Biochemist: The target is a DUF4377 domain-containing protein from Acinetobacter, possibly just one domain of it. The site spans strands and neighboring loops.

Target sequence: MLKQIVALSFSLVITSHLMAQSTAPQAHYETIFMEIAPQKRVCHGIGVTECLQYKKFVFDENGQKIYKNSAWYNLYTPIEGYEHNPTRQATLRIKSYSVKNPPADSSSVRYVLEKQI

Starting minibinder, 63 residues: QRLQLQLRLIQENMRELQQELYRVNHSQGGSERGKRAIREDIQDHLRDAQRKYERVQRQMQQQ

Backbone model:
């Protein structure tokens, strides 16, 4: 008489196949370097906001920075994994992935923080 | 050698800015005010990059 118990399927669980997704499954990327200013600047991307300010650079053979841009530029593309600290300049090593056929209002690149130096 | 590398990096920067300008000019969506602001920002950077390019080029000719 009484049924009970457990047939509870071990349901499980396993929909938690959560892959620990690597954010970059062997996709092609370029390593780039940026300095990020402590102060943000008001900018107009989608609406009025504040933008991080950046300079791109490379290291030469002697470990000295050679800048691609001489002035601070507005950063319109977020850097995934970066948390801004407004009290100091940051130096970042970044993986830059090209985005094929980006939507019209989207960036042509995707930036993922590799290391803060 | 270092000045040559600087010129190449400035040229790469200008190419990237021109590509971004092209995409903003041909993008669908977004507000026209926002696009104009971004376009003006990129154009400022192109002028700055051109001035730096000319300065480095003069330094190379001095050698």
């Amino acid at each position: 008489m009484l049924k009970q118990i457990v047939a509870l399927s071990f349901s499980l669980v396993i929909t938690s196949h959560l892959m620990a997704q690597s954010t970059a499954p062997q996709a092609h990327y370029e390593t780039i370097f940026m300095e990020i200013a402590p102060q943000k600047r008001v900018c107009h991307g989608i609406g009025v906001t504040e933008c991080l300010q950046y300079k791109k650079f490379v290291f030469d053979e002697n470990g000295q920075k050679i800048y691609k841009n001489s002035a601070w530029y507005n950063l319109y593309t977020p850097i995934e994994g970066y948390e801004h600290n407004p009290t100091r300049q940051a130096t970042l090593r970044i993986k830059s992935y090209s985005v094929k056929n980006p939507p019209a209002d989207s960036s042509s690149v995707r930036y993922v923080l590799e290391k803060q130096i | 050698q270092r000045l040559q590398l600087q010129l190449r990096l400035i040229q790469e920067n200008m190419r990237e800015l021109q590509q971004e300008l092209y995409r903003v000019n041909h993008s669908q969506g977004g507000s026209e005010r926002g696009k104009r602001a971004i376009r003006e920002d990129i154009q400022d950077h192109l002028r700055d990059a051109q001035r730096k390019y000319e300065r480095v080029q003069r330094q190379m000719q001095q050698q």

Structural biologist: The binder presents two helices joined by a loop. Every structure and every verdict on binding here is computed, not measured.

Biochemist: The first step edits binder Glu16 to Asp, Leu17 to Pro and His45 to Arg. Is that predicted to bind more strongly or more weakly than the start?

Structural biologist: Far more weakly, with no reliable pose. Originally, Glu16 forms salt bridges with target Lys56 and Lys68, while Leu17 and His45 lie against target Tyr73. Proline plausibly disrupts the first helix, but no edit is isolated.

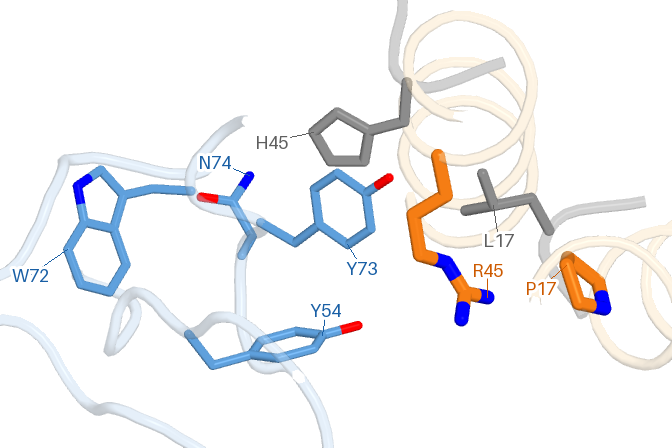
His45 to Arg and Leu17 to Pro near target Tyr73 and Asn74, with old side chains gray, new ones orange and target residues blue. In every panel, a dashed line is a polar contact in that particular model; only those that persist from model to model count as bonds in the text.

Biochemist: Tell me plainly whether Asn13 to Gln with Asp48 to Gln helps or harms predicted binding.

Structural biologist: It harms it. Asn13 hydrogen-bonds to target Tyr73 and the Lys68 backbone, whereas the longer Gln merely rests on Tyr73. On the second helix, Gln48 loses the hydrogen bond Asp makes to target Ser70.

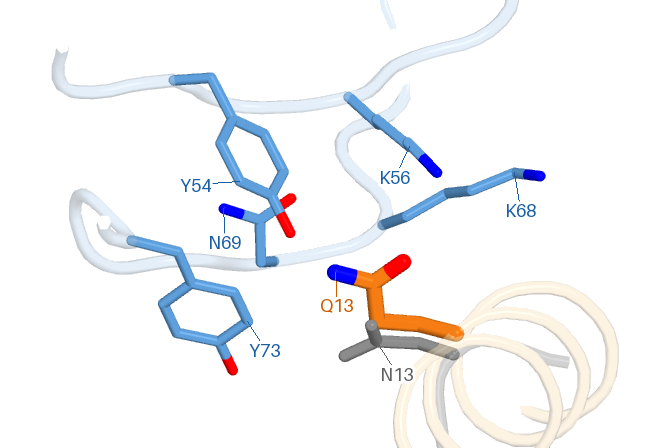
Asn13 to Gln near target Lys68, Asn69 and Tyr73.

Biochemist: Do Leu9 to Val and Asn13 to Phe strengthen the modelled hold?

Structural biologist: Yes, and both carry forward. Val9 keeps target Ile66 and Lys68 but leaves Val58. Phe13 trades hydrogen bonds for packing across target Lys68, Asn69 and Tyr73. That patch may suit a nonpolar side chain, though either edit could contribute.

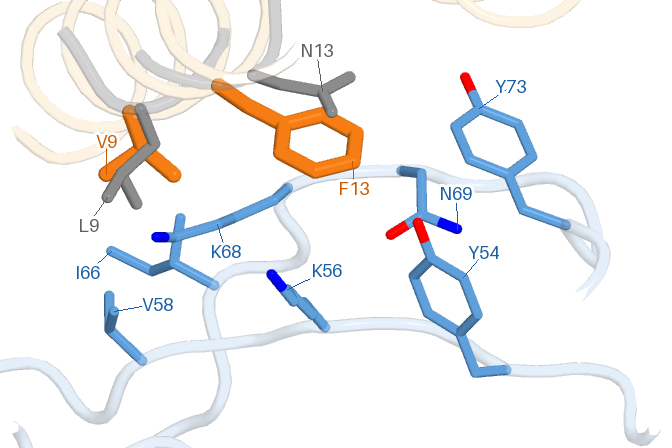
Asn13 to Phe and Leu9 to Val near target Val58, Ile66, Lys68 and Tyr73.

Biochemist: Is Val9 to Trp predicted to be stronger or weaker than the best design so far?

Structural biologist: Much weaker, and its placement is uncertain. Both Leu and Val fit against target Ile66 and Lys68, so the indole is probably too bulky.

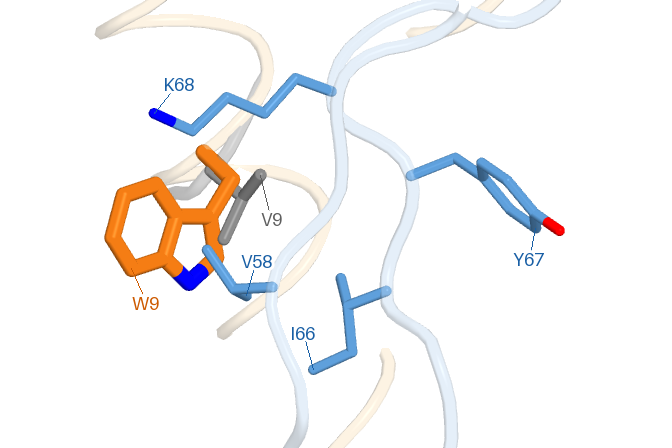
Val9 to Trp near target Val58, Ile66 and Lys68.

Biochemist: Does Leu5 to Phe help or harm in the model?

Structural biologist: It harms. This first-helix position extends its reach from target Ile66 to Val58 and Asp60, but hydrogen bonds to target Lys65, Tyr73 and Asn74 disappear elsewhere. The ring may nudge the binder out of place.

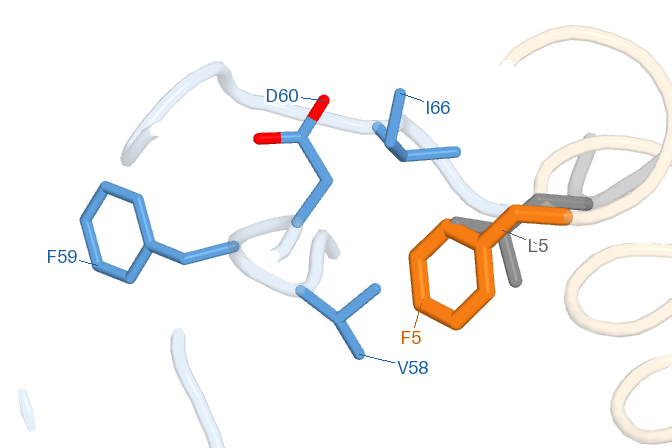
Leu5 to Phe near target Val58, Asp60 and Ile66.

Biochemist: Do Glu16 to Tyr, Gln28 to Phe and Lys35 to Leu strengthen predicted binding?

Structural biologist: No, it weakens and the pose changes. Tyr16 gives up the lysine salt bridges and lies on target His44. Phe28 in the loop finds no lasting partner, and Leu35 leaves target Ala104. Losing the charge pairing is one possible cause.

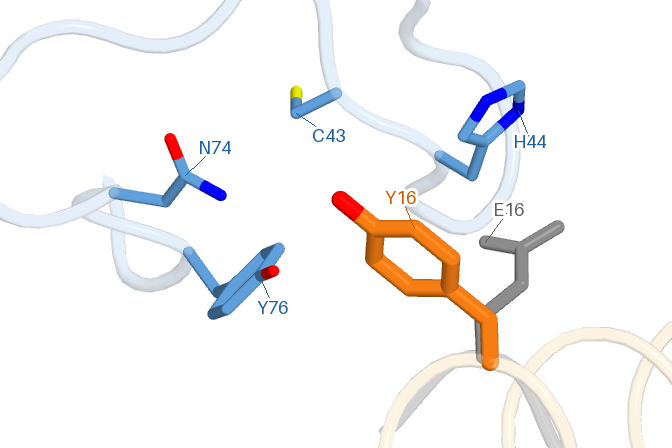
Glu16 to Tyr near target His44, Asn74 and Tyr76, with the old binder laid onto the new pose.

Biochemist: Are Gly34 to His, Asp48 to Asn and Ala49 to Tyr together expected to be stronger or weaker?

Structural biologist: Far weaker, without a dependable pose. In the best design so far, Asp48 hydrogen-bonds to target Tyr73, Ala49 grazes that ring, and Gly34 brushes target Ile46 and Asp105. Larger residues might crowd the second helix, or Asp's charge might matter.

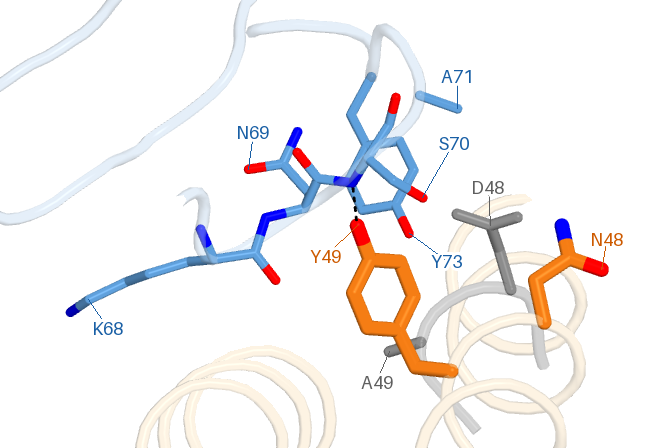
Ala49 to Tyr and Asp48 to Asn near target Ser70, Ala71 and Tyr73.

Biochemist: Plainly, does Phe13 to Asp help or harm the prediction?

Structural biologist: It harms it greatly, leaving no trustworthy pose. Phe covers target Lys68, Asn69 and Tyr73. Burying a carboxylate there is probably costly, even beside a lysine.

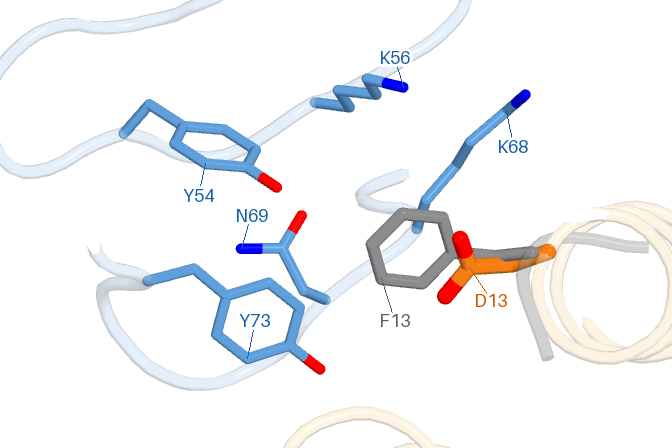
Phe13 to Asp near target Lys68, Asn69 and Tyr73.

Biochemist: Do Arg2 to Leu, Ile10 to Leu and Asp48 to Gln tighten the modelled grip?

Structural biologist: No, it is much weaker, in another pose. Leu2 cannot keep Arg's salt bridge to target Asp60 or its hydrogen bond to the Lys65 backbone. Leu10 loses a faint touch on target Lys68, and Gln48 moves from target Tyr73 to Ser106 and Ser107.

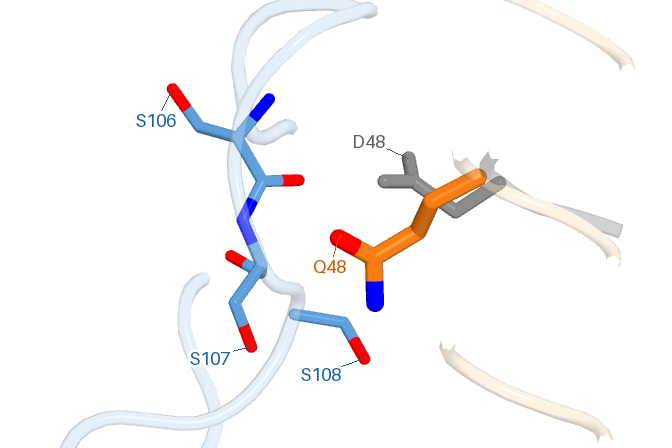
Asp48 to Gln near target Ser106, Ser107 and Ser108, with the old binder laid onto the new pose.

Biochemist: Is the Ala37 to Ser variant predicted to be stronger or weaker?

Structural biologist: Stronger, so it is kept. This second-helix position still sits against target His44, and the new hydroxyl hydrogen-bonds to that residue's backbone. That likely explains the gain, although hydrogen bonds to target Tyr73 are lost.

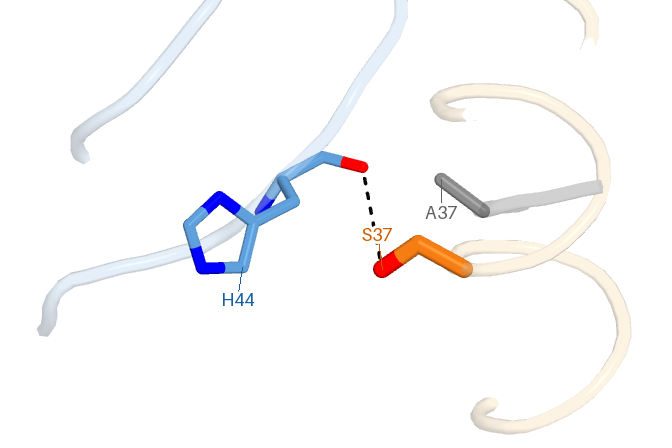
Ala37 to Ser beside target His44.

Biochemist: Does Phe13 to Asn with Gly30 to Met help or harm computed binding?

Structural biologist: It harms it. Asn13 recovers its original hydrogen bonds, and Met30 in the loop reaches target Ile46 and Asp105. My inference is that nonpolar cover at position 13 is worth more, though Met30 complicates the comparison.

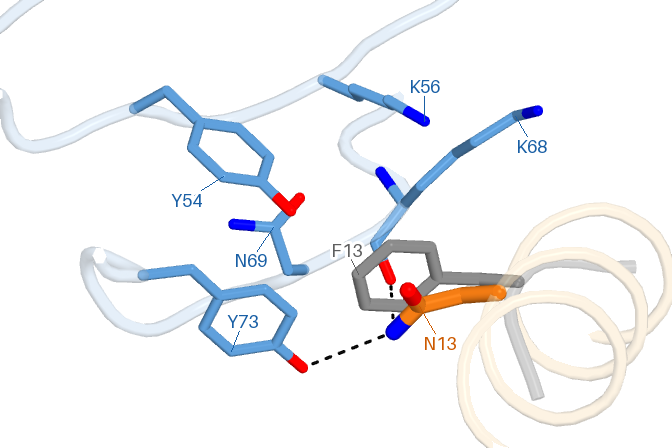
Phe13 to Asn near target Lys68, Asn69 and Tyr73.

Biochemist: Does Phe13 to Leu strengthen the predicted hold?

Structural biologist: Yes, and it carries forward. Leu covers the same target Lys68, Asn69 and Tyr73. Binder Glu12 gains a salt bridge to Lys68, and His45 and Asp48 regain hydrogen bonds to Tyr73, although Ser37 loses its own. The smaller side chain may let the helices settle better.

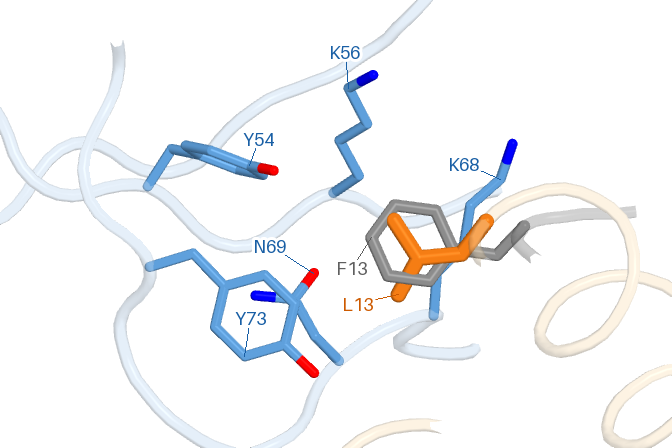
Phe13 to Leu near target Lys68, Asn69 and Tyr73.

Biochemist: Is Gly30 to Met alone stronger or weaker in the model?

Structural biologist: Neither, it is about on par, so Gly stays. Gly has no stable partner, and Met only skims target Asp105. That suggests Asn13 caused the earlier paired loss.

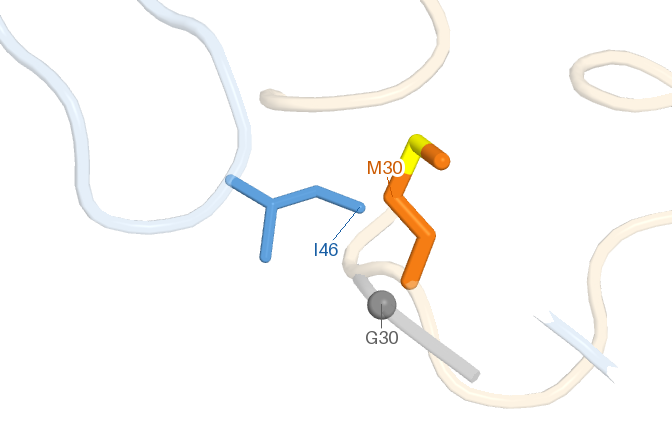
Gly30 to Met near target Ile46.

Biochemist: Tell me whether Leu13 to Ile, Arg23 to Phe and Ser37 to Thr help or harm predicted binding.

Structural biologist: They harm it badly, and no pose is convincing. Leu13's packing, Arg23's contact with target Ser108 and Ser37's with target His44 are all at stake. Ile and Thr branch near the backbone, which helices tolerate less well, but the cause is unresolved.

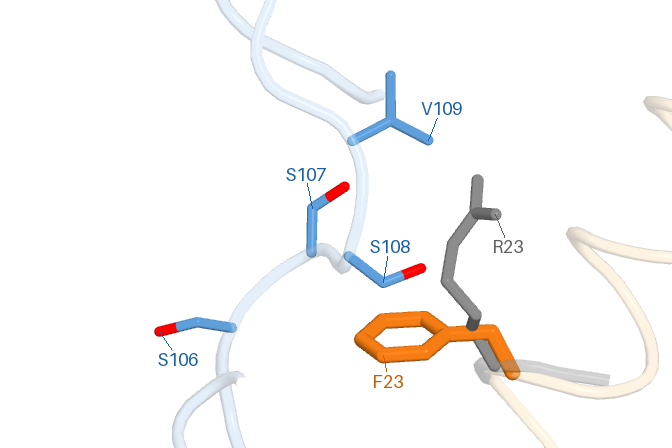
Arg23 to Phe near target Ser107, Ser108 and Val109, with the variant laid onto the earlier design's pose.

Biochemist: Do Glu16 to Lys and Lys52 to Glu strengthen modelled binding?

Structural biologist: No, it becomes far weaker. Lys16 loses the salt bridges to target Lys56 and Lys68, which would presumably repel it. Glu52 hardly reaches target Ser70, whereas Lys hydrogen-bonds to it and to the target's Tyr67 backbone.

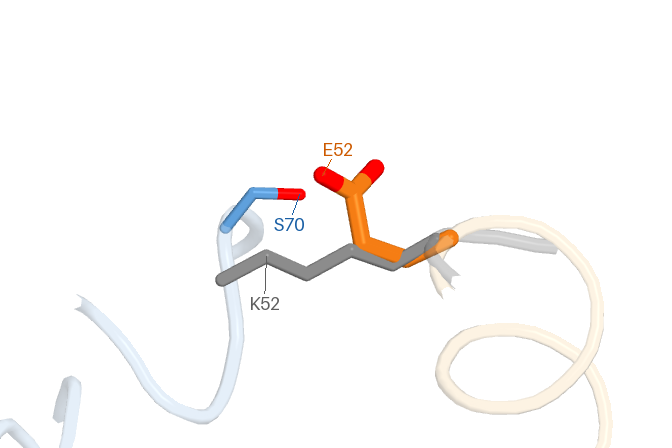
Lys52 to Glu near target Ser70, with the old binder laid onto the new pose.

Biochemist: With Arg23 to Asp, His45 to Phe and Lys52 to Met, is predicted binding stronger or weaker?

Structural biologist: Stronger, and all are kept. Where Arg only leans on target Ser108, Asp23 hydrogen-bonds to its side chain and backbone. Phe45 drops a hydrogen bond to target Asn74 but packs against it and Tyr73. Met52 trades hydrogen bonds for packing along target Lys68, Asn69 and Ser70. No edit can be credited alone.

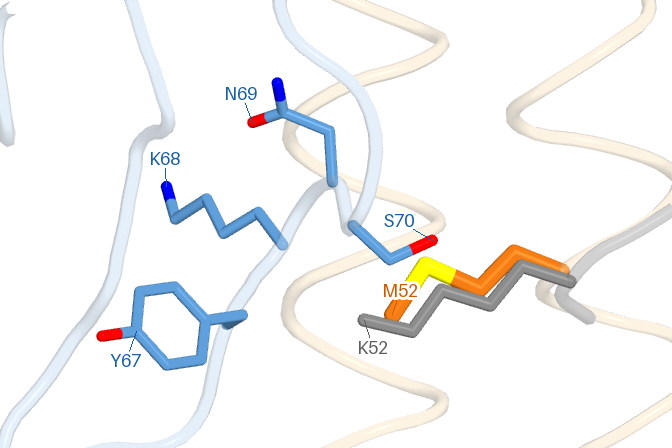
Lys52 to Met near target Lys68, Asn69 and Ser70.

Biochemist: Does Arg2 to Trp help or harm in the model?

Structural biologist: Neither, really, so Arg stays. Trp replaces the salt bridge to target Asp60 with a hydrogen bond and still lies on target Ile66. The charge therefore seems dispensable.

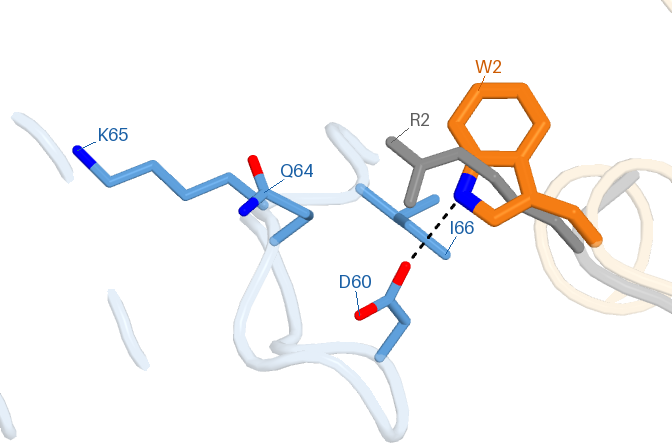
Arg2 to Trp near target Asp60, Lys65 and Ile66.

Biochemist: Do Ile10 to Met, Glu16 to Met and Gln19 to Glu strengthen the predicted hold?

Structural biologist: No, it is far weaker, with no credible pose. Ile10 rests on target Lys68, and Gln19 only grazes target Ser108. Met16 cannot pair with the target's lysines as Glu does, making it my main suspect.

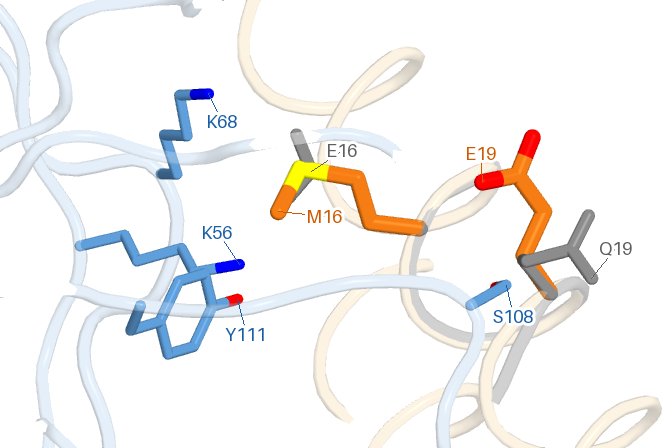
Glu16 to Met and Gln19 to Glu near target Lys56, Lys68 and Ser108, with the variant laid onto the earlier design's pose.

Biochemist: Which design is best overall?

Structural biologist: The one carrying Leu9 to Val, Asn13 to Leu, Arg23 to Asp, Ala37 to Ser, His45 to Phe and Lys52 to Met. It is predicted to bind far better than the start, with a confidently modelled interface.

Its sequence: QRLQLQLRVIQELMRELQQELYDVNHSQGGSERGKRSIREDIQDFLRDAQRMYERVQRQMQQQ

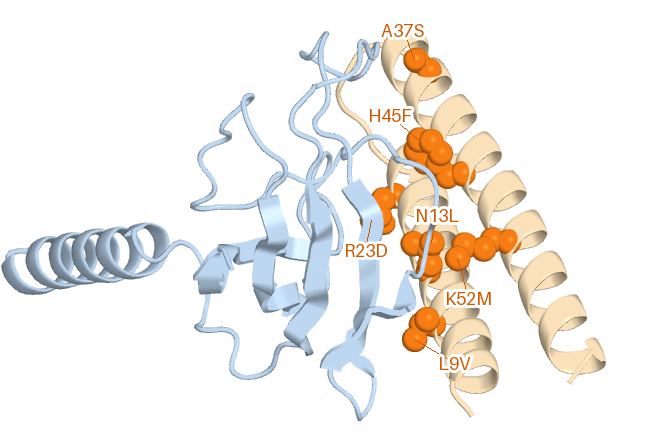
The whole final complex, with the target pale blue, the binder pale orange and side chains that differ from the start as orange spheres.

Biochemist: What does this target want from a binder?

Structural biologist: On the first helix, the predictions favor modest nonpolar side chains at positions 5, 9 and 13, along target Val58, Ile66, Lys68 and Asn69, with Leu best at 13. Glu12 and Glu16 pair with target Lys68, and Glu16 also with Lys56. Position 2 takes Arg or Trp beside target Asp60, and Asp23 meets target Ser108.

On the second helix, they favor Ser37 against target His44, Asp41 hydrogen-bonding to target Asn74 and Tyr76, Phe45 and Asp48 on target Tyr73, and Met52 beside target Ser70. Support for Asp23, Phe45 and Met52 is joint, and Asp41 is never varied.

They disfavor Phe at 5, Trp at 9, polar residues at 13 and probably proline within a helix. Every variant replacing Glu16 or Asp48 also fares worse, though always alongside other edits.